# Designing a nanobody against an MmcQ/YjbR family protein

Target, an MmcQ/YjbR family DNA-binding protein from Bacillota: MNRNNFINYLQQEYICDVDYPWEKYPDYVVIRRRDNQKWFAGIFAIKGYQLGQDTNEPMDVVNLKCEPDLIPNLIRESGIYPAYHMNKQHWISMDIERYEDIEKLKMLVDMSYRLVGKK

Starting binder, a 125-residue nanobody: QVQLQESGGGLVQAGGSLRLSCAASGRTFSFDAMGWFRQAPGKEREFVAAIDLSDGSTKYVDSVKGRFTISRDNSKNTVYLEMNSLKPEDTAVYYCGAMPEFYSEKDMGILTEYWGQGTQVTVSS

The two are predicted to dock like this:
């Protein structure tokens, strides 16, 4: 799913606010639950080596909060990684454009949305 | 919007002590961790200490362990950094940061959403 279509999907499906907290990184966006202002999706334009890939190619990733017990199996899938600059025990990074199972991506977004609401 | 205001910096002799404060205002419910970072001239900002606002868990960079103590007062939306046995290498601008979740010390500064303006700490020899 391309980055802009993914952001549009989130805005259609969730009561959320889109925020750009980092002037230094204008392509870094967070999607916050409106009720508590906690972000359940962080969308970052990065390079593959920043997730330990053997490439300099650009990628758009989403950081999602995840049940800790699921993370070891999830990060074995192509397009799912230990989180970019967040707690790898609680978050994953997903390649938005190259991850093929769109329904699983949507389910993982729902999990993140629910989990950030528990606090 | 979240605003962070540091205070308590100043000039102190080596071996001395300072206590920094960081008062948070605005939508303080939108983050679950606060921390201190420092930047010496010509260097990158580095992690110093952080605290989980919900359970009080703390982390410190090795160079300050046993000398610095981070604490919180949730009723005032304030965190503190008590700095003891100060050394000239502790000289820096100290920044307060707020972040969505408590995590590893090396990664905390990159996705920190809110920063204070900083407070200068100068330790003379």
């Amino acid at each position: 799913m391309n980055r802009n279509n993914f952001i549009n999907y989130l805005q259609q499906e969730y009561i959320c606010d889109v925020d750009y907290p980092w002037e230094k990184y204008p392509d870094y966006v967070v999607i916050r639950r409106r009720d508590n202002q906690k972000w359940f999706a962080g969308i970052f334009a990065i390079k593959g080596y920043q997730l330990g890939q053997d490439t300099n190619e650009p990628m758009d990733v989403v950081n999602l909060k995840c049940e800790p017990d699921l993370i070891p199996n999830l990060i074995r899938e192509s397009g799912i990684y230990p989180a970019y600059h967040m707690n790898k025990q609680h978050w994953i990074s997903m390649d938005i454009e190259r991850y093929e199972d769109i329904e699983k991506l949507k389910m993982l977004v729902d999990m993140s949305y629910r989990l950030v609401g528990k606090k | 919007q979240v605003q962070l205001q540091e205070s308590g910096g100043g000039l102190v002799q080596a071996g001395g002590s300072l206590r920094l404060s960081c008062a948070a205002s605005g939508r303080t419910f939108s983050f679950d961790a606060m921390g201190w970072f420092r930047q010496a001239p010509g260097k990158e900002r580095e992690f110093v200490a952080a605290i989980d606002l919900s359970d009080g868990s703390t982390k410190y960079v090795d160079s300050v362990k046993g000398r610095f103590t981070i604490s919180r007062d949730n009723s005032k939306n304030t965190v503190y950094l008590e700095m003891n046995s100060l050394k000239p290498e502790d000289t820096a601008v100290y920044y307060c940061g707020a972040m969505p979740e408590f995590y590893s010390e090396k990664d905390m500064g990159i996705l920190t959403e809110y920063w204070g303006q900083g407070t200068q700490v100068t330790v003379s020899s």

Numbering is sequential along each chain rather than following an antibody scheme. The site combines aromatic target residues, including W22, Y28, F44 and W91, with basic ones such as R32, K38 and K88. The binder's CDR1 meets the target's N36–K38 loop, and CDR3 covers most of the rest.

Every structure here is computed, and every gain or loss is an estimate rather than a measurement. Each variant is built on the running best and compared with it.

## CDR3 at the target's R32 and H85–K88 loop

With E113->I in CDR3, predicted affinity falls sharply. The glutamate forms a salt bridge with target R32, whereas the isoleucine variant cannot be placed reliably on the target. Leaving the arginine without its counter-charge is a likely cause.

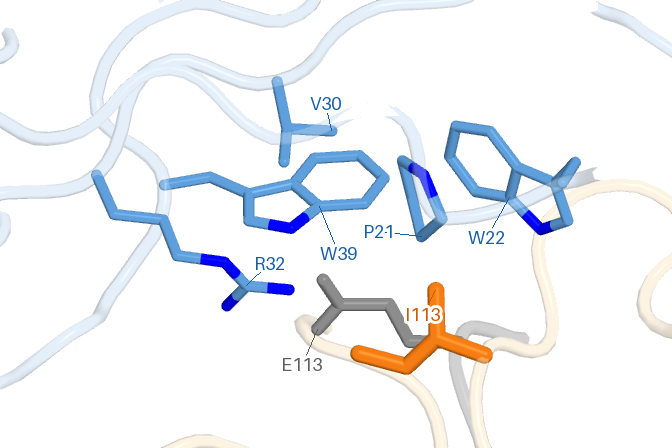
E113->I beside target R32, W22 and W39, with the old side chain gray, the new one orange and target residues blue. Here and below, any dashes link polar atoms that lie close in one sampled model; the text counts only contacts that most of the models share.

For Y103->E, also in CDR3, the predicted effect is positive. The tyrosine lies against target M86 and N87, and the glutamate against M86 and K88. An acid beside a lysine plausibly helps, even though binder E101 loses its salt bridge to target K65. This variant becomes the running best.

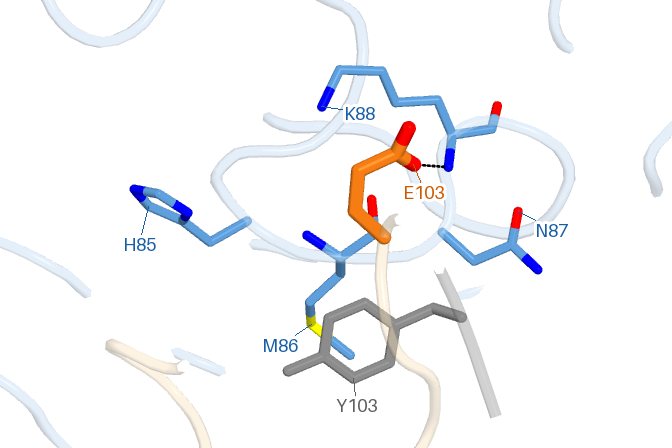
Y103->E with target H85, M86, N87 and K88.

Combining E103->A with I110->M is predicted to be very damaging. Binder E103 rests on target M86 and K88, and I110 on Y25 and H85, but the variant has no dependable binding geometry. Either the lost acid or the more flexible methionine could be responsible.

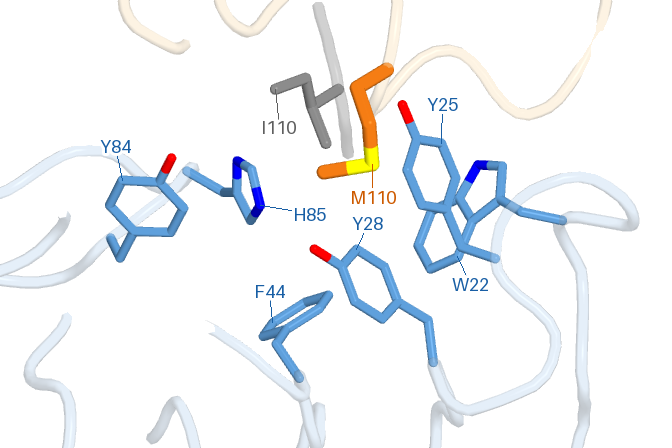
I110->M among target W22, Y25, Y28, Y84 and H85.

F102->L together with I110->L makes the modelled interface deteriorate markedly. Binder position 102 only grazes target N87 with either side chain, while L110 keeps H85 but loses Y25. Binder E101 also trades packing on target N87 and H90 for packing on W91 and a salt bridge to K65. Isoleucine's shape may matter, though the two substitutions cannot be separated.

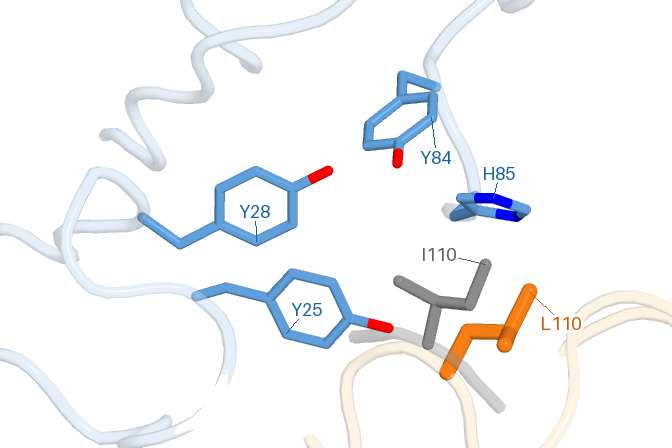
I110->L near target Y25, Y28, Y84 and H85.

## The contacts with target W22 and Q37

T112->R is predicted to destabilize the complex greatly. Binder T112 hydrogen-bonds to target W22 through its backbone, and with arginine no trustworthy pose emerges. Arginine has the same backbone atoms, so any harm is presumably indirect, perhaps through a change in loop shape.

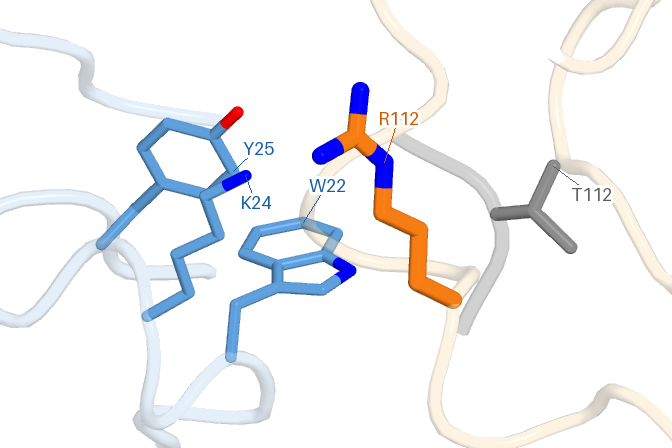
T112->R laid onto the earlier design's pose, with target W22, K24 and Y25.

Pairing S30->D in CDR1 with D107->S in CDR3 has a strongly negative predicted effect. In the running best, S30 sits against target Q37 and D107 just brushes H85. The variant's placement is uncertain, and these modest contacts do not explain so large a loss.

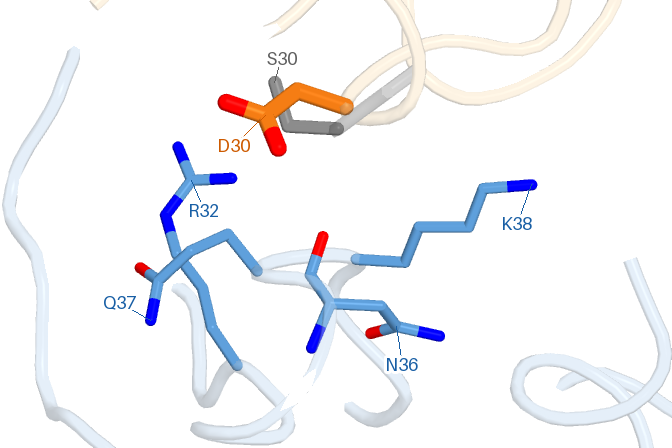
S30->D beside target R32, N36, Q37 and K38.

When M99->Y accompanies E113->I, predicted affinity drops steeply. Binder M99 makes only glancing contact with target H85 and M86, while E113 pairs with R32 but also lies near the like-charged D19. The variant finds no convincing pose. E113->I is costly alone, so the tyrosine's own effect is unknown, beyond offering no rescue.

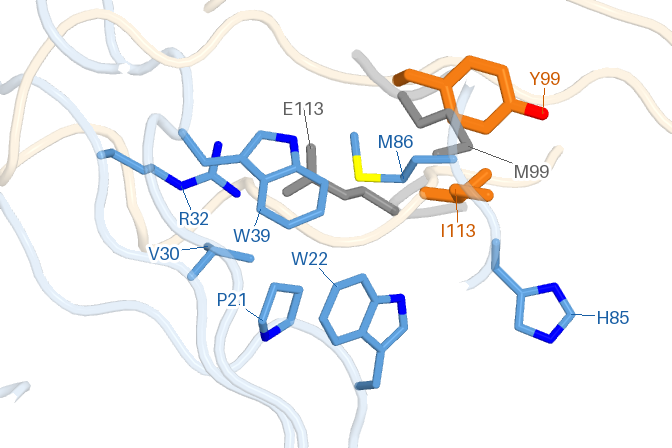
E113->I and M99->Y laid onto the earlier design's pose, with target R32, W39, H85 and M86.

S30->A with T112->S is predicted to be highly damaging. The original residues touch target Q37 and W22 respectively, and the variant cannot be positioned with confidence. The substitutions remove only a hydroxyl and a methyl group, which suggests that at least one position is sensitive to fine detail.

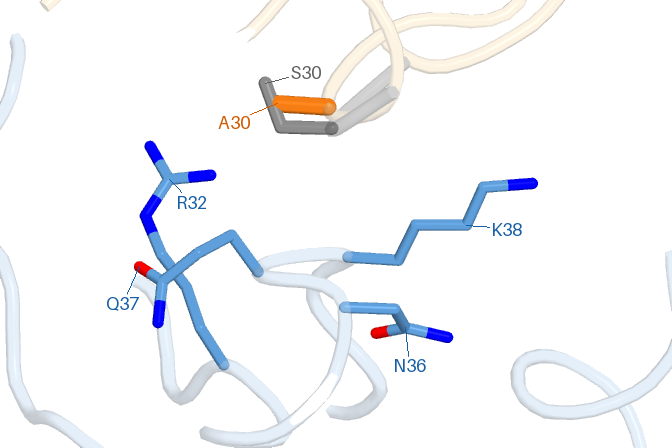
S30->A near target N36, Q37 and K38.

## The aromatic patch and its surroundings

The modelled interface deteriorates severely with L111->A. This CDR3 leucine nestles among target W22, Y28, F44, Y84, H85 and M86, and alanine leaves the binding mode unresolved. The leucine probably acts as a hydrophobic anchor, filling a space that a methyl group cannot.

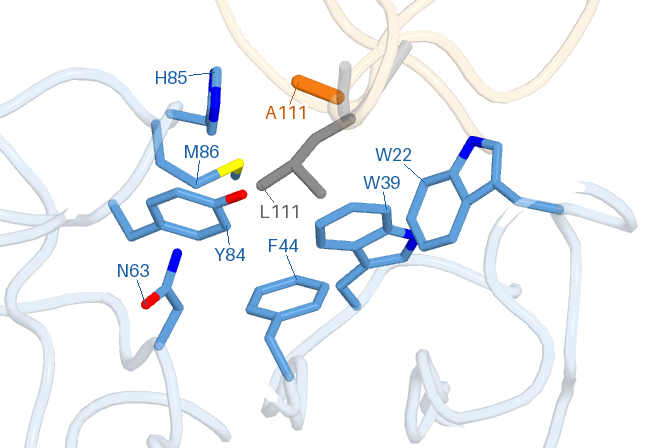
L111->A amid target W22, F44, Y84, H85 and M86.

F29->S in CDR1 plus E101->D in CDR3 is predicted to be advantageous. Where F29 leans on target N36 and Q37, serine hydrogen-bonds to the N36 backbone. The shorter D101 keeps the hydrogen bonds to target H90 and W91, adds one to N87, and packs against W91 instead of H90. Binder E113 also gains contact with target P21 and W22. Better polar pairing may explain the gain, but neither substitution can take sole credit. Both enter the running best.

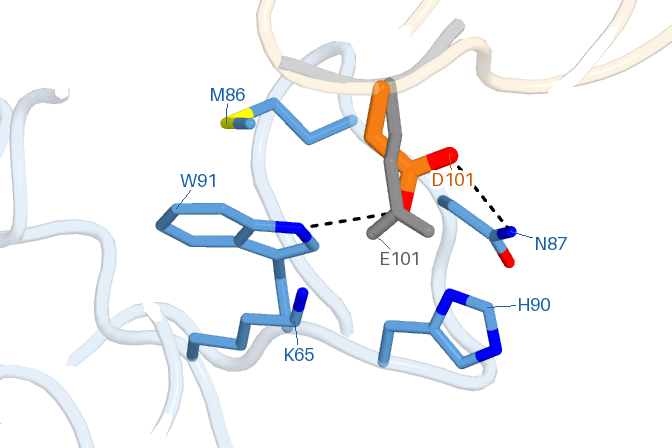
E101->D with target K65, N87, H90 and W91.

I110->T brings a large fall in predicted affinity. Threonine still touches target H85, but binder D101 loses its hydrogen bonds to N87 and H90, and binder D32 stops packing on K38. Threonine is branched like isoleucine but smaller and polar, so nonpolar bulk here may help seat the wider interface.

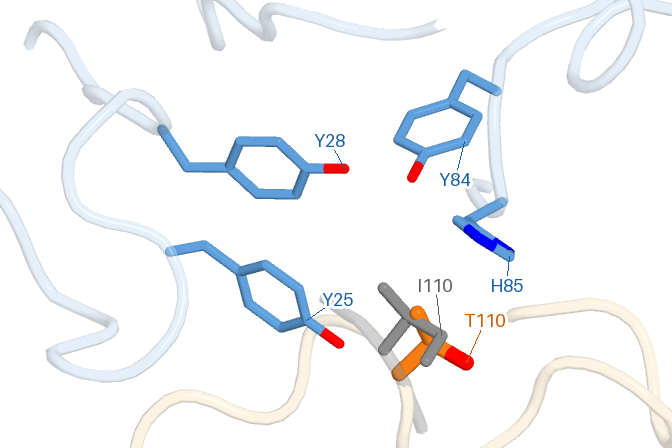
I110->T beside target Y25, Y28, Y84 and H85.

For L111->F, the predicted effect is negative. The ring keeps the leucine's partners and also reaches target W39 and Y84. However, binder D101 loses its hydrogen bond to target N87, and E113 loses both its contact with P21 and a hydrogen bond to W39. The extra bulk seems to displace other parts of the loop, although it costs less than alanine does.

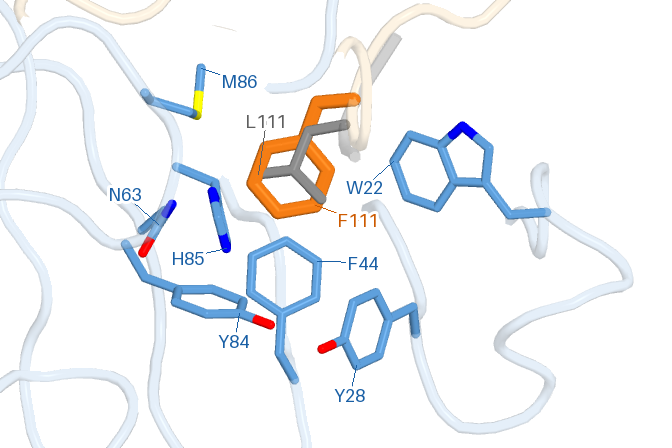
L111->F among target W22, Y28, F44, Y84, H85 and M86.

## From the target's N36–W39 loop across to W91

S29->A combined with S30->N is predicted to destabilize the complex substantially. Alanine cannot make the serine's hydrogen bond to the target N36 backbone, and N30 only skims N36, Q37 and K38. Binder R27 loses its hold on target Q37, and E113 its hydrogen bond to W39. CDR1 appears to loosen as a whole, with neither substitution singled out.

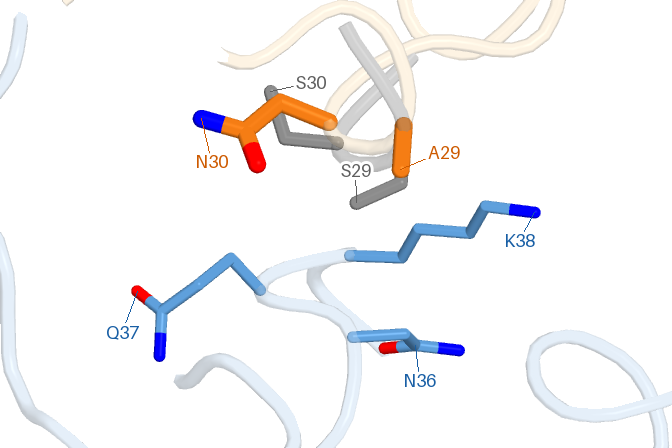
S29->A and S30->N facing target N36, Q37 and K38.

With P100->L in CDR3, the modelled interface improves. Proline contacts target W39 and M86, whereas leucine spans K38, W39 and W91, plausibly burying more nonpolar surface against the two tryptophans. Binder E113 is no longer close to target D19, though hydrogen bonds from D101 to target H90 and from E113 to W39 disappear. L100 joins the running best.

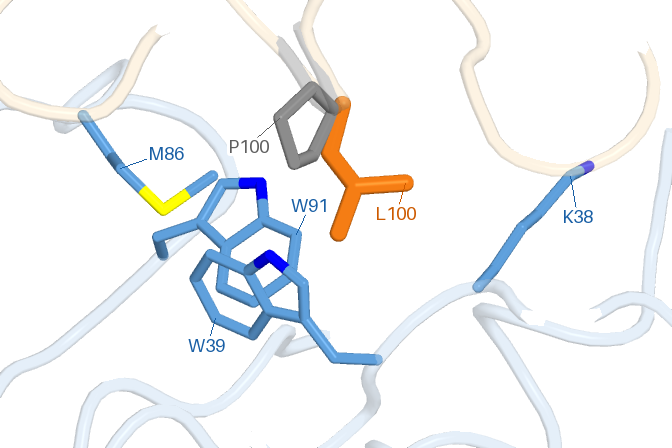
P100->L with target K38, W39, M86 and W91.

R27->S alongside L111->P sends predicted affinity far down. Binder R27 hydrogen-bonds to and lies against target Q37, and L111 fills the aromatic patch. Without them, no credible pose is found. Given the alanine result, losing the leucine may be enough, and proline also constrains the backbone.

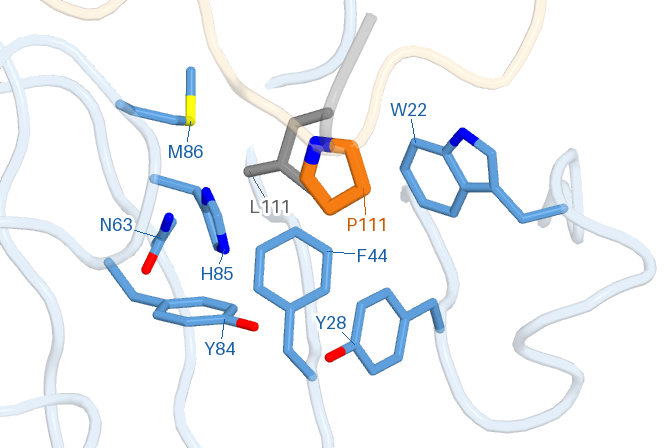
L111->P amid target W22, Y28, F44, H85 and M86.

The reversion D101->E is predicted to be damaging. Glutamate keeps the hydrogen bond to target W91 and forms a salt bridge with K65, but leaves N87. Binder S104 gains hydrogen bonds to target H85, M86 and K88, while E103 loses its M86 contact and K88 salt bridge, and I110 leaves Y25. The longer acid apparently shifts the loop at a net cost, so aspartate stays.

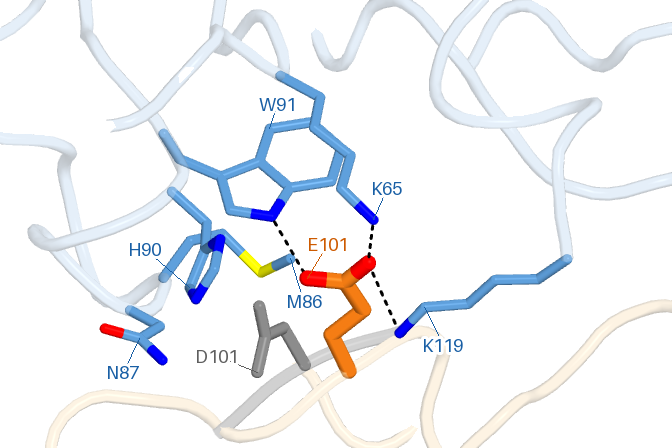
D101->E with target K65, N87, H90 and W91.

## The resulting complex

The best design carries F29->S, P100->L, E101->D and Y103->E. Its modelled pose is confident, and it is predicted to bind far better than the starting nanobody.

Final sequence: QVQLQESGGGLVQAGGSLRLSCAASGRTSSFDAMGWFRQAPGKEREFVAAIDLSDGSTKYVDSVKGRFTISRDNSKNTVYLEMNSLKPEDTAVYYCGAMLDFESEKDMGILTEYWGQGTQVTVSS

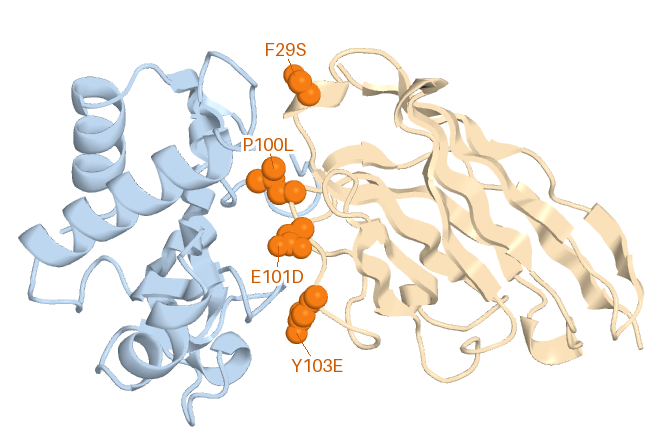
The whole final complex, with the target pale blue, the binder pale orange and side chains that differ from the start as orange spheres.

## What this target wants from a binder

The predictions favor a hydrophobic CDR3 core. Leucine at binder position 111 suits the patch around target W22, Y28, F44, H85 and M86 better than a smaller or larger side chain. Isoleucine is preferred at 110, against Y25 and H85, and leucine at 100, against W39 and W91.

Around this core they favor well-placed acids: binder E113 for target R32, E103 for K88, and the short D101 for N87 and W91. Binder D32 pairs with target K38 and K119, but is never varied. Threonine is best kept at 112, whose backbone bonds to target W22. In CDR1, R27, S29 and S30 hold target N36 and Q37, though the evidence for each comes only from paired substitutions.

The predictions argue against a hydrophobic replacement at 113, threonine at 110, arginine at 112 and resizing 111. They also warn against chasing extra contacts, since F111 and E101 each add some while lowering predicted affinity.